# Interface mutations in a minibinder against a Bacteroidales DUF5675 protein

The starting design is a 64-residue, three-helix minibinder that sits against a helix and a neighbouring strand region of a DUF5675 family protein from Bacteroidales. All structures and effects described here are predicted, and none is measured.

Target: MQNNLNTLILVREEFYTDRTIGSILYRNRLYVRTLEPPYYPPENTLHNTANTAVPFAAYRLKFHDSPRHGLQKLYLCDVPHRSGILIHAGNTPADTLGCILTGIGFRNGRLTESRSALRQIEALARGIQITHREIFLYITR

Starting design: MTEEEKEVLRRFRAFIRELRKSGDLSEKKFKAINKELDKYVEAGEKMPDYDDELIEALLEILKE

This is the structural model for those sequences.
């Protein structure tokens, strides 16, 4: 059951033709900045869904071993028509392919300290798992 | 504690050891986190407020 103790909130703040910028919060505290592909509403079927931000929803998170991206990465479950959507490290929209990239901030349009930010979110998620069986990512604006 | 709960705790302790080894977590924070985990395990309590107290303590240590 989703609640404030087991839910990370991704707030999408800025929408551009080539990217989506946001922040992940937990219990009203900012943890990391995020970069995603451009968002297109579900009614817009002319775009390649592999390179678009995932729909607004609450997604259950799990730790997943990815041959491509490494062991025990945060994985969004049950994304409609898509698989392999992770929270992972990267700096630019070209690095994402549908995933959510993390950073401490932005410099010259690029995420900074992406690996450090990823480690912070992973530590937080594992901490939540000590007391709660499920963890959620609620994506909103 | 159930076997699932024990496994989650093992994975968390392993993860923070990796962070200390890589320099992403200071020795001071590493020791503080393990102390809080030890208090939680030793209490053996299944009280909701105790879970909240653990999460708050971990958040404080991880952020600062």

On binder helix 1, Val8, Phe12, Phe15 and Leu19 line the target helix from Arg119 to Ile130, and Glu4 pairs with target Arg133. Helix 2 places Tyr40 against target Ile130 and Thr131. Helix 3 spans the target helix and the strand region, where binder Glu56 pairs with target Arg27. Each design is made from, and compared with, the best so far, called the reference.

## V8L+E56N

V8L+E56N comes out far ahead in the prediction and becomes the reference. Binder Leu8 meets target Gln129 and Ile130 as valine does, perhaps covering them better with its longer side chain. Binder Asn56 gives up the salt bridge to target Arg27, while binder Leu9 and Ile55 gain hydrophobic contacts. The two mutations' contributions are not separated.

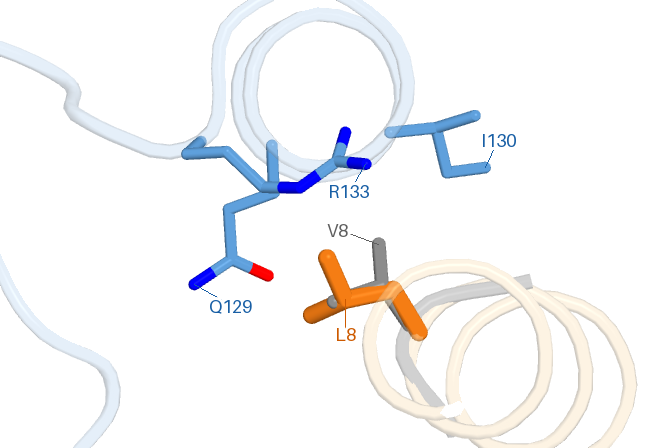
V8L beside target Gln129, Ile130 and Arg133, with the old side chain gray, the new one orange and target residues blue. Only one of the repeated predictions is pictured each time, with dashes for its possible hydrogen bonds; the discussion ignores those that don't recur across predictions.

## L8V+F15W

With L8V+F15W, predicted binding is greatly reduced, and no reliable pose emerges. In the reference, binder Phe15 lies across target Glu122, Ala123 and Arg126. Tryptophan may be too bulky there, although shortening binder Leu8 could also be responsible.

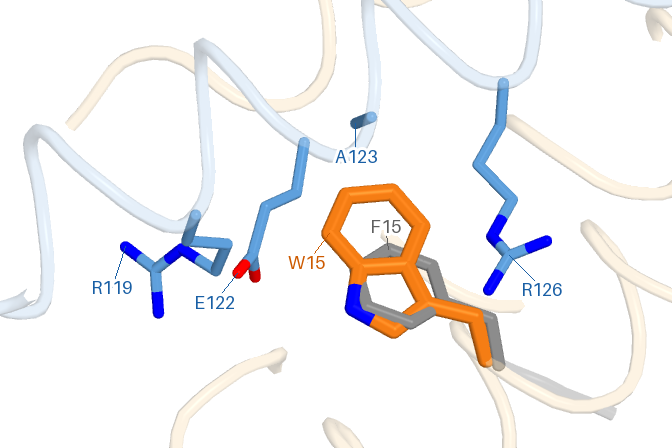
F15W laid onto the reference pose, with target Glu122, Ala123 and Arg126.

## F12Y+K63Q

F12Y+K63Q falls far behind in the prediction, leaving the binder's placement uncertain. Binder Phe12 covers target Arg126, Gly127 and Ile130, whereas binder Lys63 only grazes target Arg29. Burying a hydroxyl is therefore the likelier cost, though it is not tested alone.

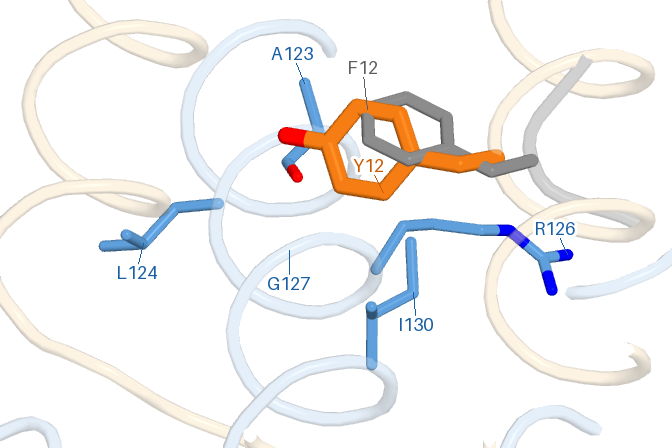
F12Y laid onto the reference pose, with target Arg126, Gly127 and Ile130.

## D52F

D52F sharply reduces predicted binding. Binder Asp52 forms a salt bridge with target Arg27, which phenylalanine cannot replace. The lack of a dependable pose suggests that this charge pair helps position helix 3.

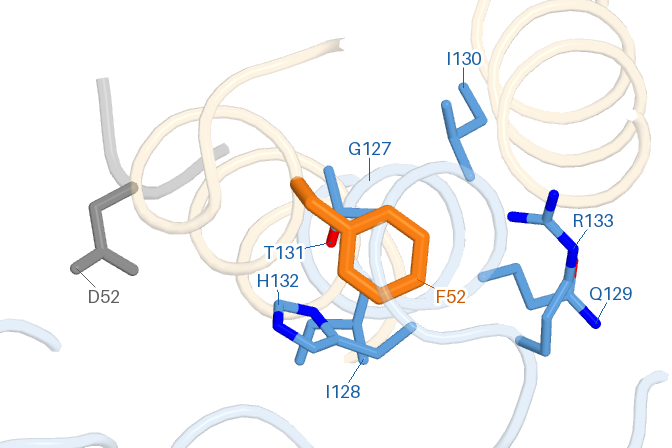
D52F laid onto the reference pose, with target Gly127 through Arg133.

## L8V+N56E+K63E

The L8V+N56E+K63E design comes out far behind in the prediction, with no settled pose. It amounts to the starting design with Glu63, so it surrenders the earlier gain and also reverses a charge near target Arg29. Either could contribute.

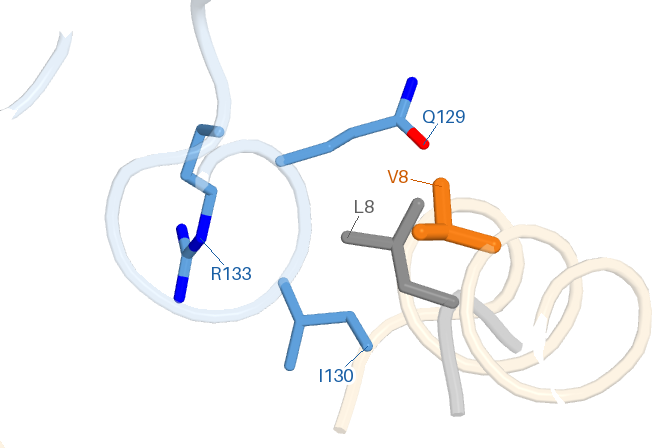
L8V beside target Gln129, Ile130 and Arg133.

## D51F

Predicted binding is strongly reduced by D51F. Binder Asp51 rests against target Thr131, but the mutant adopts a different pose in which phenylalanine finds no consistent partner. The added hydrophobic surface apparently goes unused.

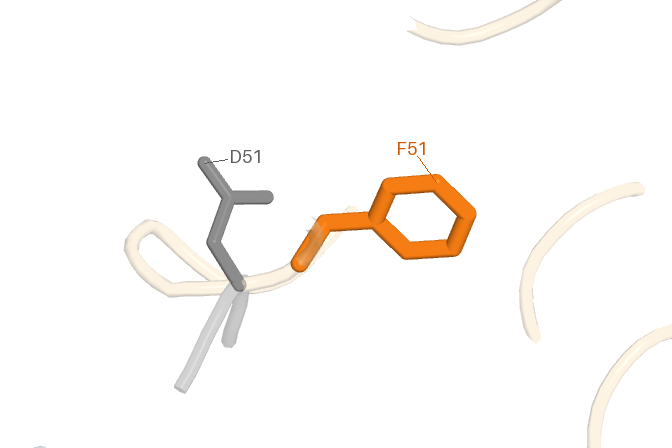
D51F, with the reference binder laid onto the new pose.

## L54E+L62F+K63Q

L54E+L62F+K63Q lands far behind in the prediction and cannot be placed reliably. Binder Leu54 contacts target Thr131, and binder Leu62 contacts target Ala123. A charge at the first site or a large ring at the second may disrupt packing, and a role for K63Q cannot be excluded.

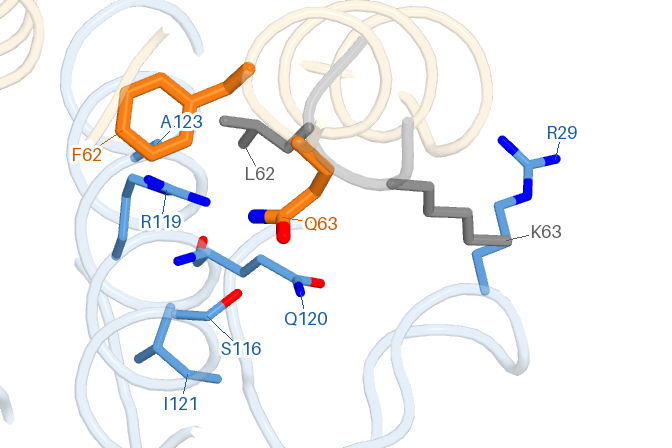
L62F+K63Q laid onto the reference pose, with target Arg29, Gln120 and Ala123.

## L37N

L37N greatly reduces predicted binding and yields no trustworthy pose. Binder Leu37 only brushes target Ile130, so its contacts explain little. A polar side chain here may instead disturb packing between the binder's own helices.

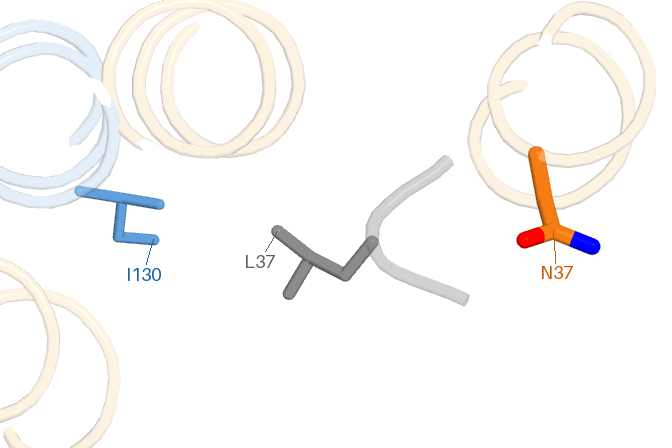
L37N laid onto the reference pose, with target Ile130.

## L9V+L54F+N56E

With L9V+L54F+N56E, predicted binding is greatly improved, and this design becomes the reference. Binder Phe54 keeps the contact with target Thr131 and reaches Gly127, whose lack of a side chain plausibly leaves room for a ring. Binder Glu56 forms salt bridges with target Arg27 and Arg29, while binder Val9 stays on target Ile130. Both packing and charge may contribute.

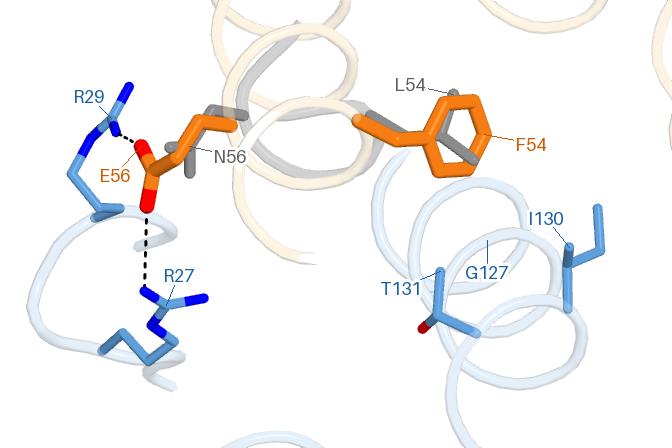
L54F+N56E with target Arg27, Arg29, Gly127 and Thr131.

## F12Y+D24E

F12Y+D24E comes out far behind in the prediction. Binder Tyr12 keeps target Ile130 but loses Ala123, Arg126 and Gly127, suggesting that the hydroxyl displaces the ring. In the binder loop, Glu24 loses the salt bridges that aspartate makes with target Arg115 and Arg119. Both mutations are conservative, yet contacts disappear at each site.

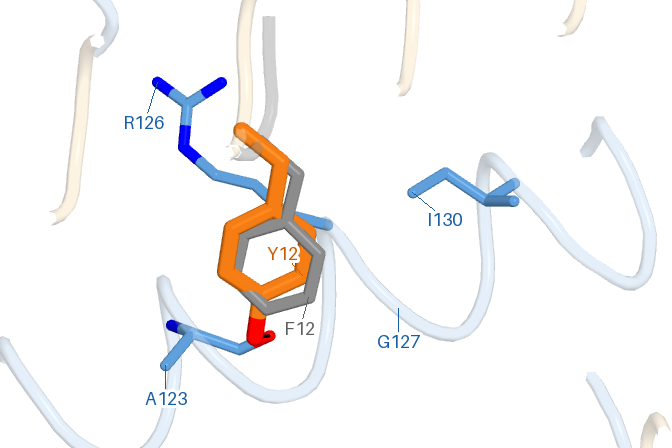
F12Y with target Ala123, Arg126, Gly127 and Ile130.

## L37S+L62I+E64D

Predicted binding drops steeply with L37S+L62I+E64D, and the pose is unresolved. Serine may weaken the binder's core, and isoleucine may fit less well than binder Leu62 against target Ala123 and Leu124. Binder Glu64 has no persistent target contact to lose.

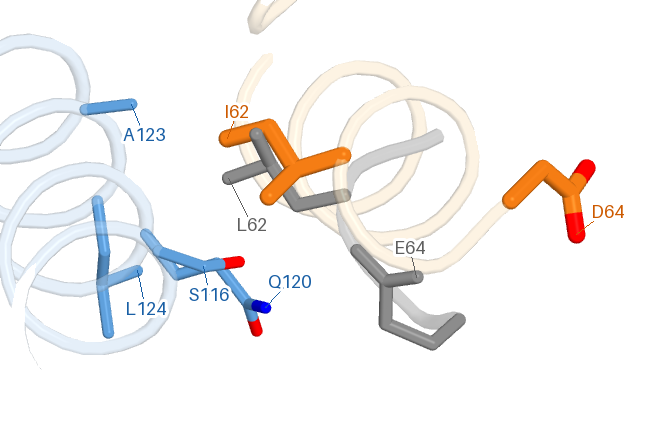
L62I+E64D with target Gln120, Ala123 and Leu124.

## L8A

L8A reduces predicted binding. Binder Leu8 spans target Gln129, Ile130 and Arg133, while alanine reaches only Ile130. The salt bridge between binder Glu5 and target Arg133 also disappears, suggesting that leucine's length helps organize this end of the interface.

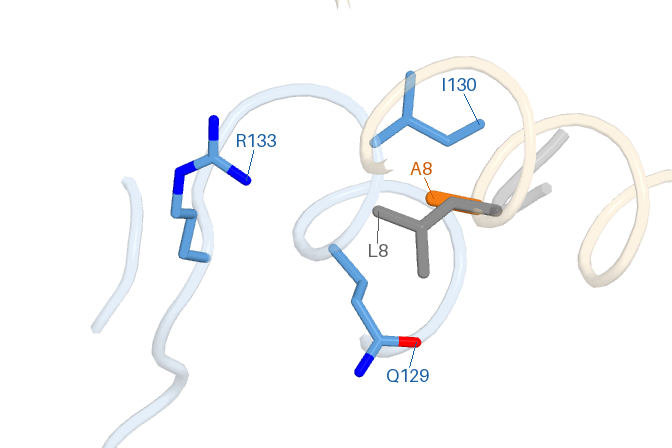
L8A beside target Gln129, Ile130 and Arg133.

## F12D+L37W+F54H

F12D+L37W+F54H trails far behind in the prediction, without a reliable pose. It replaces both binder phenylalanines around target Gly127 with charged or more polar residues and adds bulk to helix 2. Burying aspartate is probably costly, but the effects are confounded.

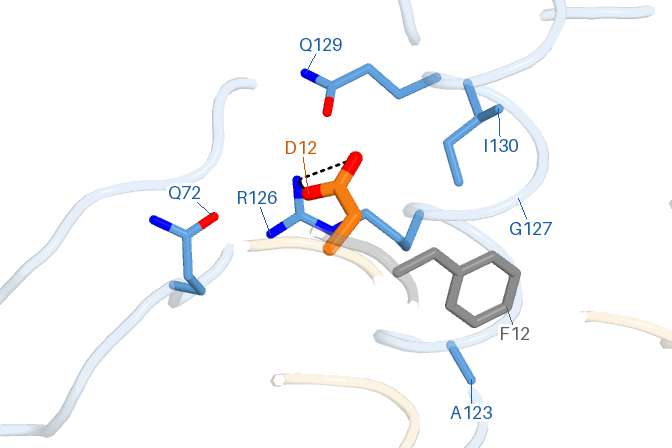
F12D with target Ala123, Arg126, Gly127 and Ile130.

## D51F with Val9, Phe54 and Glu56

On the current reference, D51F comes out far ahead in the prediction and is carried forward. Binder Phe51 trades aspartate's contact with target Thr131 for Leu5, Ile128 and His132, a largely hydrophobic patch suited to a ring. Target Thr131 now meets binder Pro48 and hydrogen-bonds with binder Tyr40. The earlier D51F design differs only in lacking L9V+L54F+N56E, which may hold helix 3 where the ring can reach this patch.

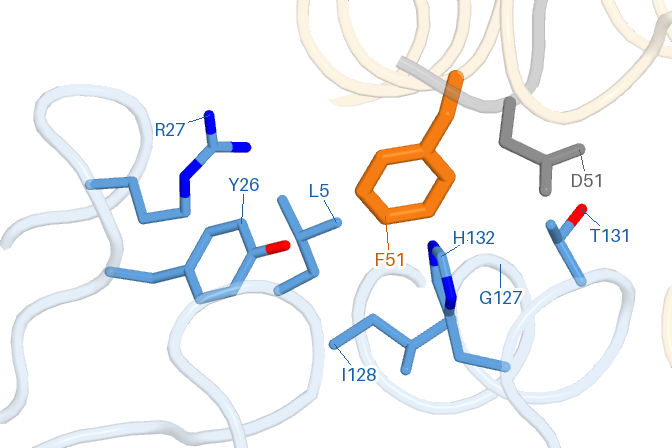
D51F with target Leu5, Ile128, Thr131 and His132.

## E4K

E4K greatly reduces predicted binding and leaves no dependable pose. Binder Glu4 forms a salt bridge with target Arg133, and lysine presumably turns that attraction into repulsion.

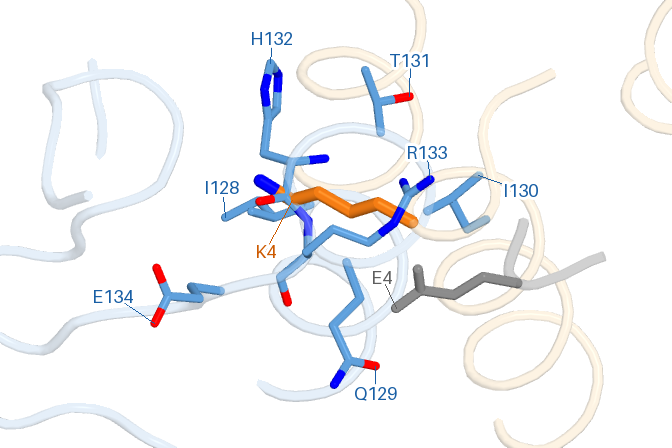
E4K laid onto the reference pose, with target Ile128 through Glu134.

## V9I

Predicted binding is essentially unchanged by V9I, and the reference keeps valine. Both side chains contact target Ile130, and the extra methyl group finds no new partner.

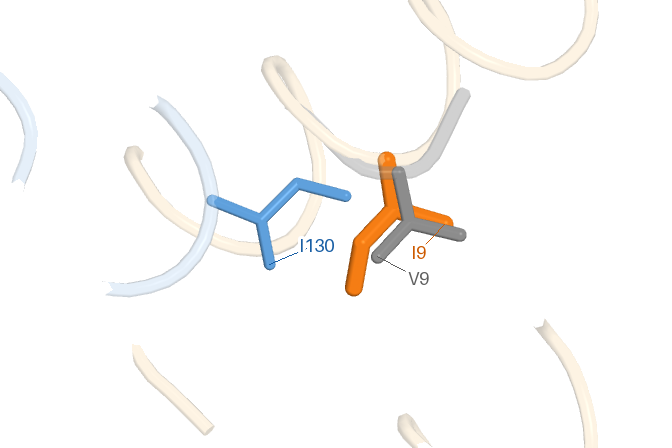
V9I beside target Ile130.

## D24V+F51S+L59A

D24V+F51S+L59A comes out behind in the prediction. Binder Val24 touches target Arg119 but cannot pair with Arg115. Binder Ser51 leaves the hydrophobic patch for target Thr131, and binder Ala59 shifts from target Arg29, Leu30 and Gln120 to Tyr26 and Tyr31. Binder Asp52 also loses its salt bridge, and the replacement contacts apparently fail to compensate.

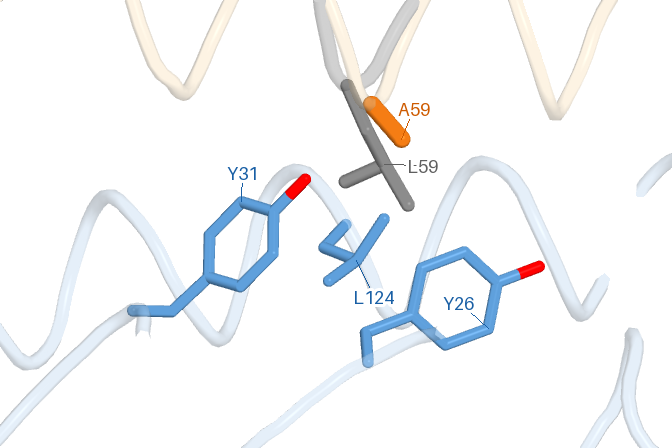
L59A with target Tyr26, Tyr31 and Leu124, the reference binder laid onto the new pose.

## F15Y+D24I+F54N

Predicted binding is greatly reduced by F15Y+D24I+F54N, and the binder's position is uncertain. Tyrosine adds a hydroxyl where binder Phe15 covers target Glu122, Ala123 and Arg126, and isoleucine removes the charge that pairs binder Asp24 with target Arg115. Binder Phe54 only skims target Gly127 in this reference, though its ring may support nearby packing. Any of the three mutations could contribute.

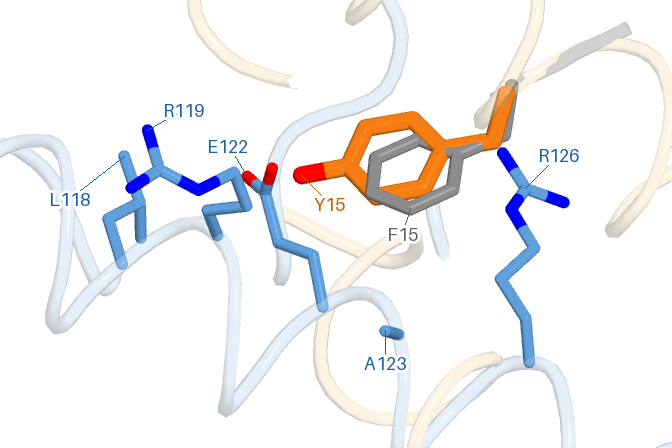
F15Y laid onto the reference pose, with target Arg119, Glu122, Ala123 and Arg126.

## L59D

With L59D, predicted binding is reduced. Binder Asp59 exchanges leucine's packing against target Arg29, Leu30 and Gln120 for salt bridges with Arg27 and Arg29 and hydrogen bonds with Tyr31. However, binder Phe51 loses target Ile128, and binder Tyr40 loses its hydrogen bond to target Thr131. The new polar contacts seem to come at the expense of fit elsewhere.

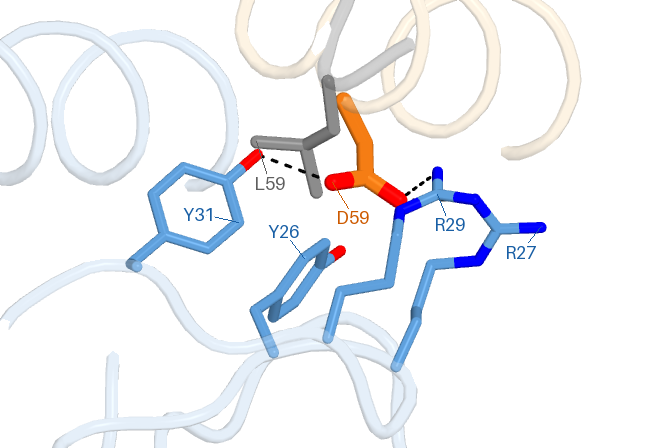
L59D with target Arg27, Arg29 and Tyr31, the reference binder laid onto the new pose.

## V8L+L9V+D51F+L54F

The best design overall carries V8L+L9V+D51F+L54F, with position 56 back at its original glutamate. It comes out far ahead of the starting design in the prediction, and its interface is modelled with confidence.

Final design: MTEEEKELVRRFRAFIRELRKSGDLSEKKFKAINKELDKYVEAGEKMPDYFDEFIEALLEILKE

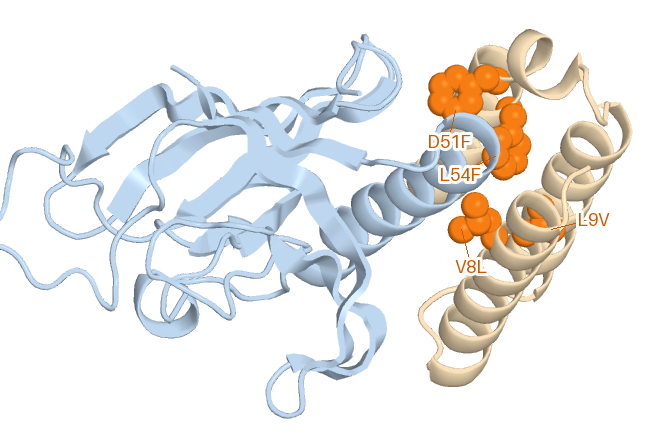
The final complex, with the target pale blue, the binder pale orange and the side chains changed by V8L+L9V+D51F+L54F as orange spheres.

The predictions favor a hydrophobic face along the target helix: leucine at binder position 8, valine or isoleucine at 9, and phenylalanine at 12 and 15. On helix 3 they favor leucine at 59 and 62 and phenylalanine at 51 and 54, although Phe51 helps only in the background containing Val9, Phe54 and Glu56. Around this face, acidic side chains at binder positions 4, 5, 24 and 52 pair with target arginines.

The predictions disfavor shrinking binder Leu8, reversing the charge of Glu4, exchanging Asp52 for a ring, and making Leu37 or Leu59 polar. Designs with polar groups at binder positions 12, 15 or 54 also fall far behind, although those mutations, like the ones at 24 and 62, are tested only in combination.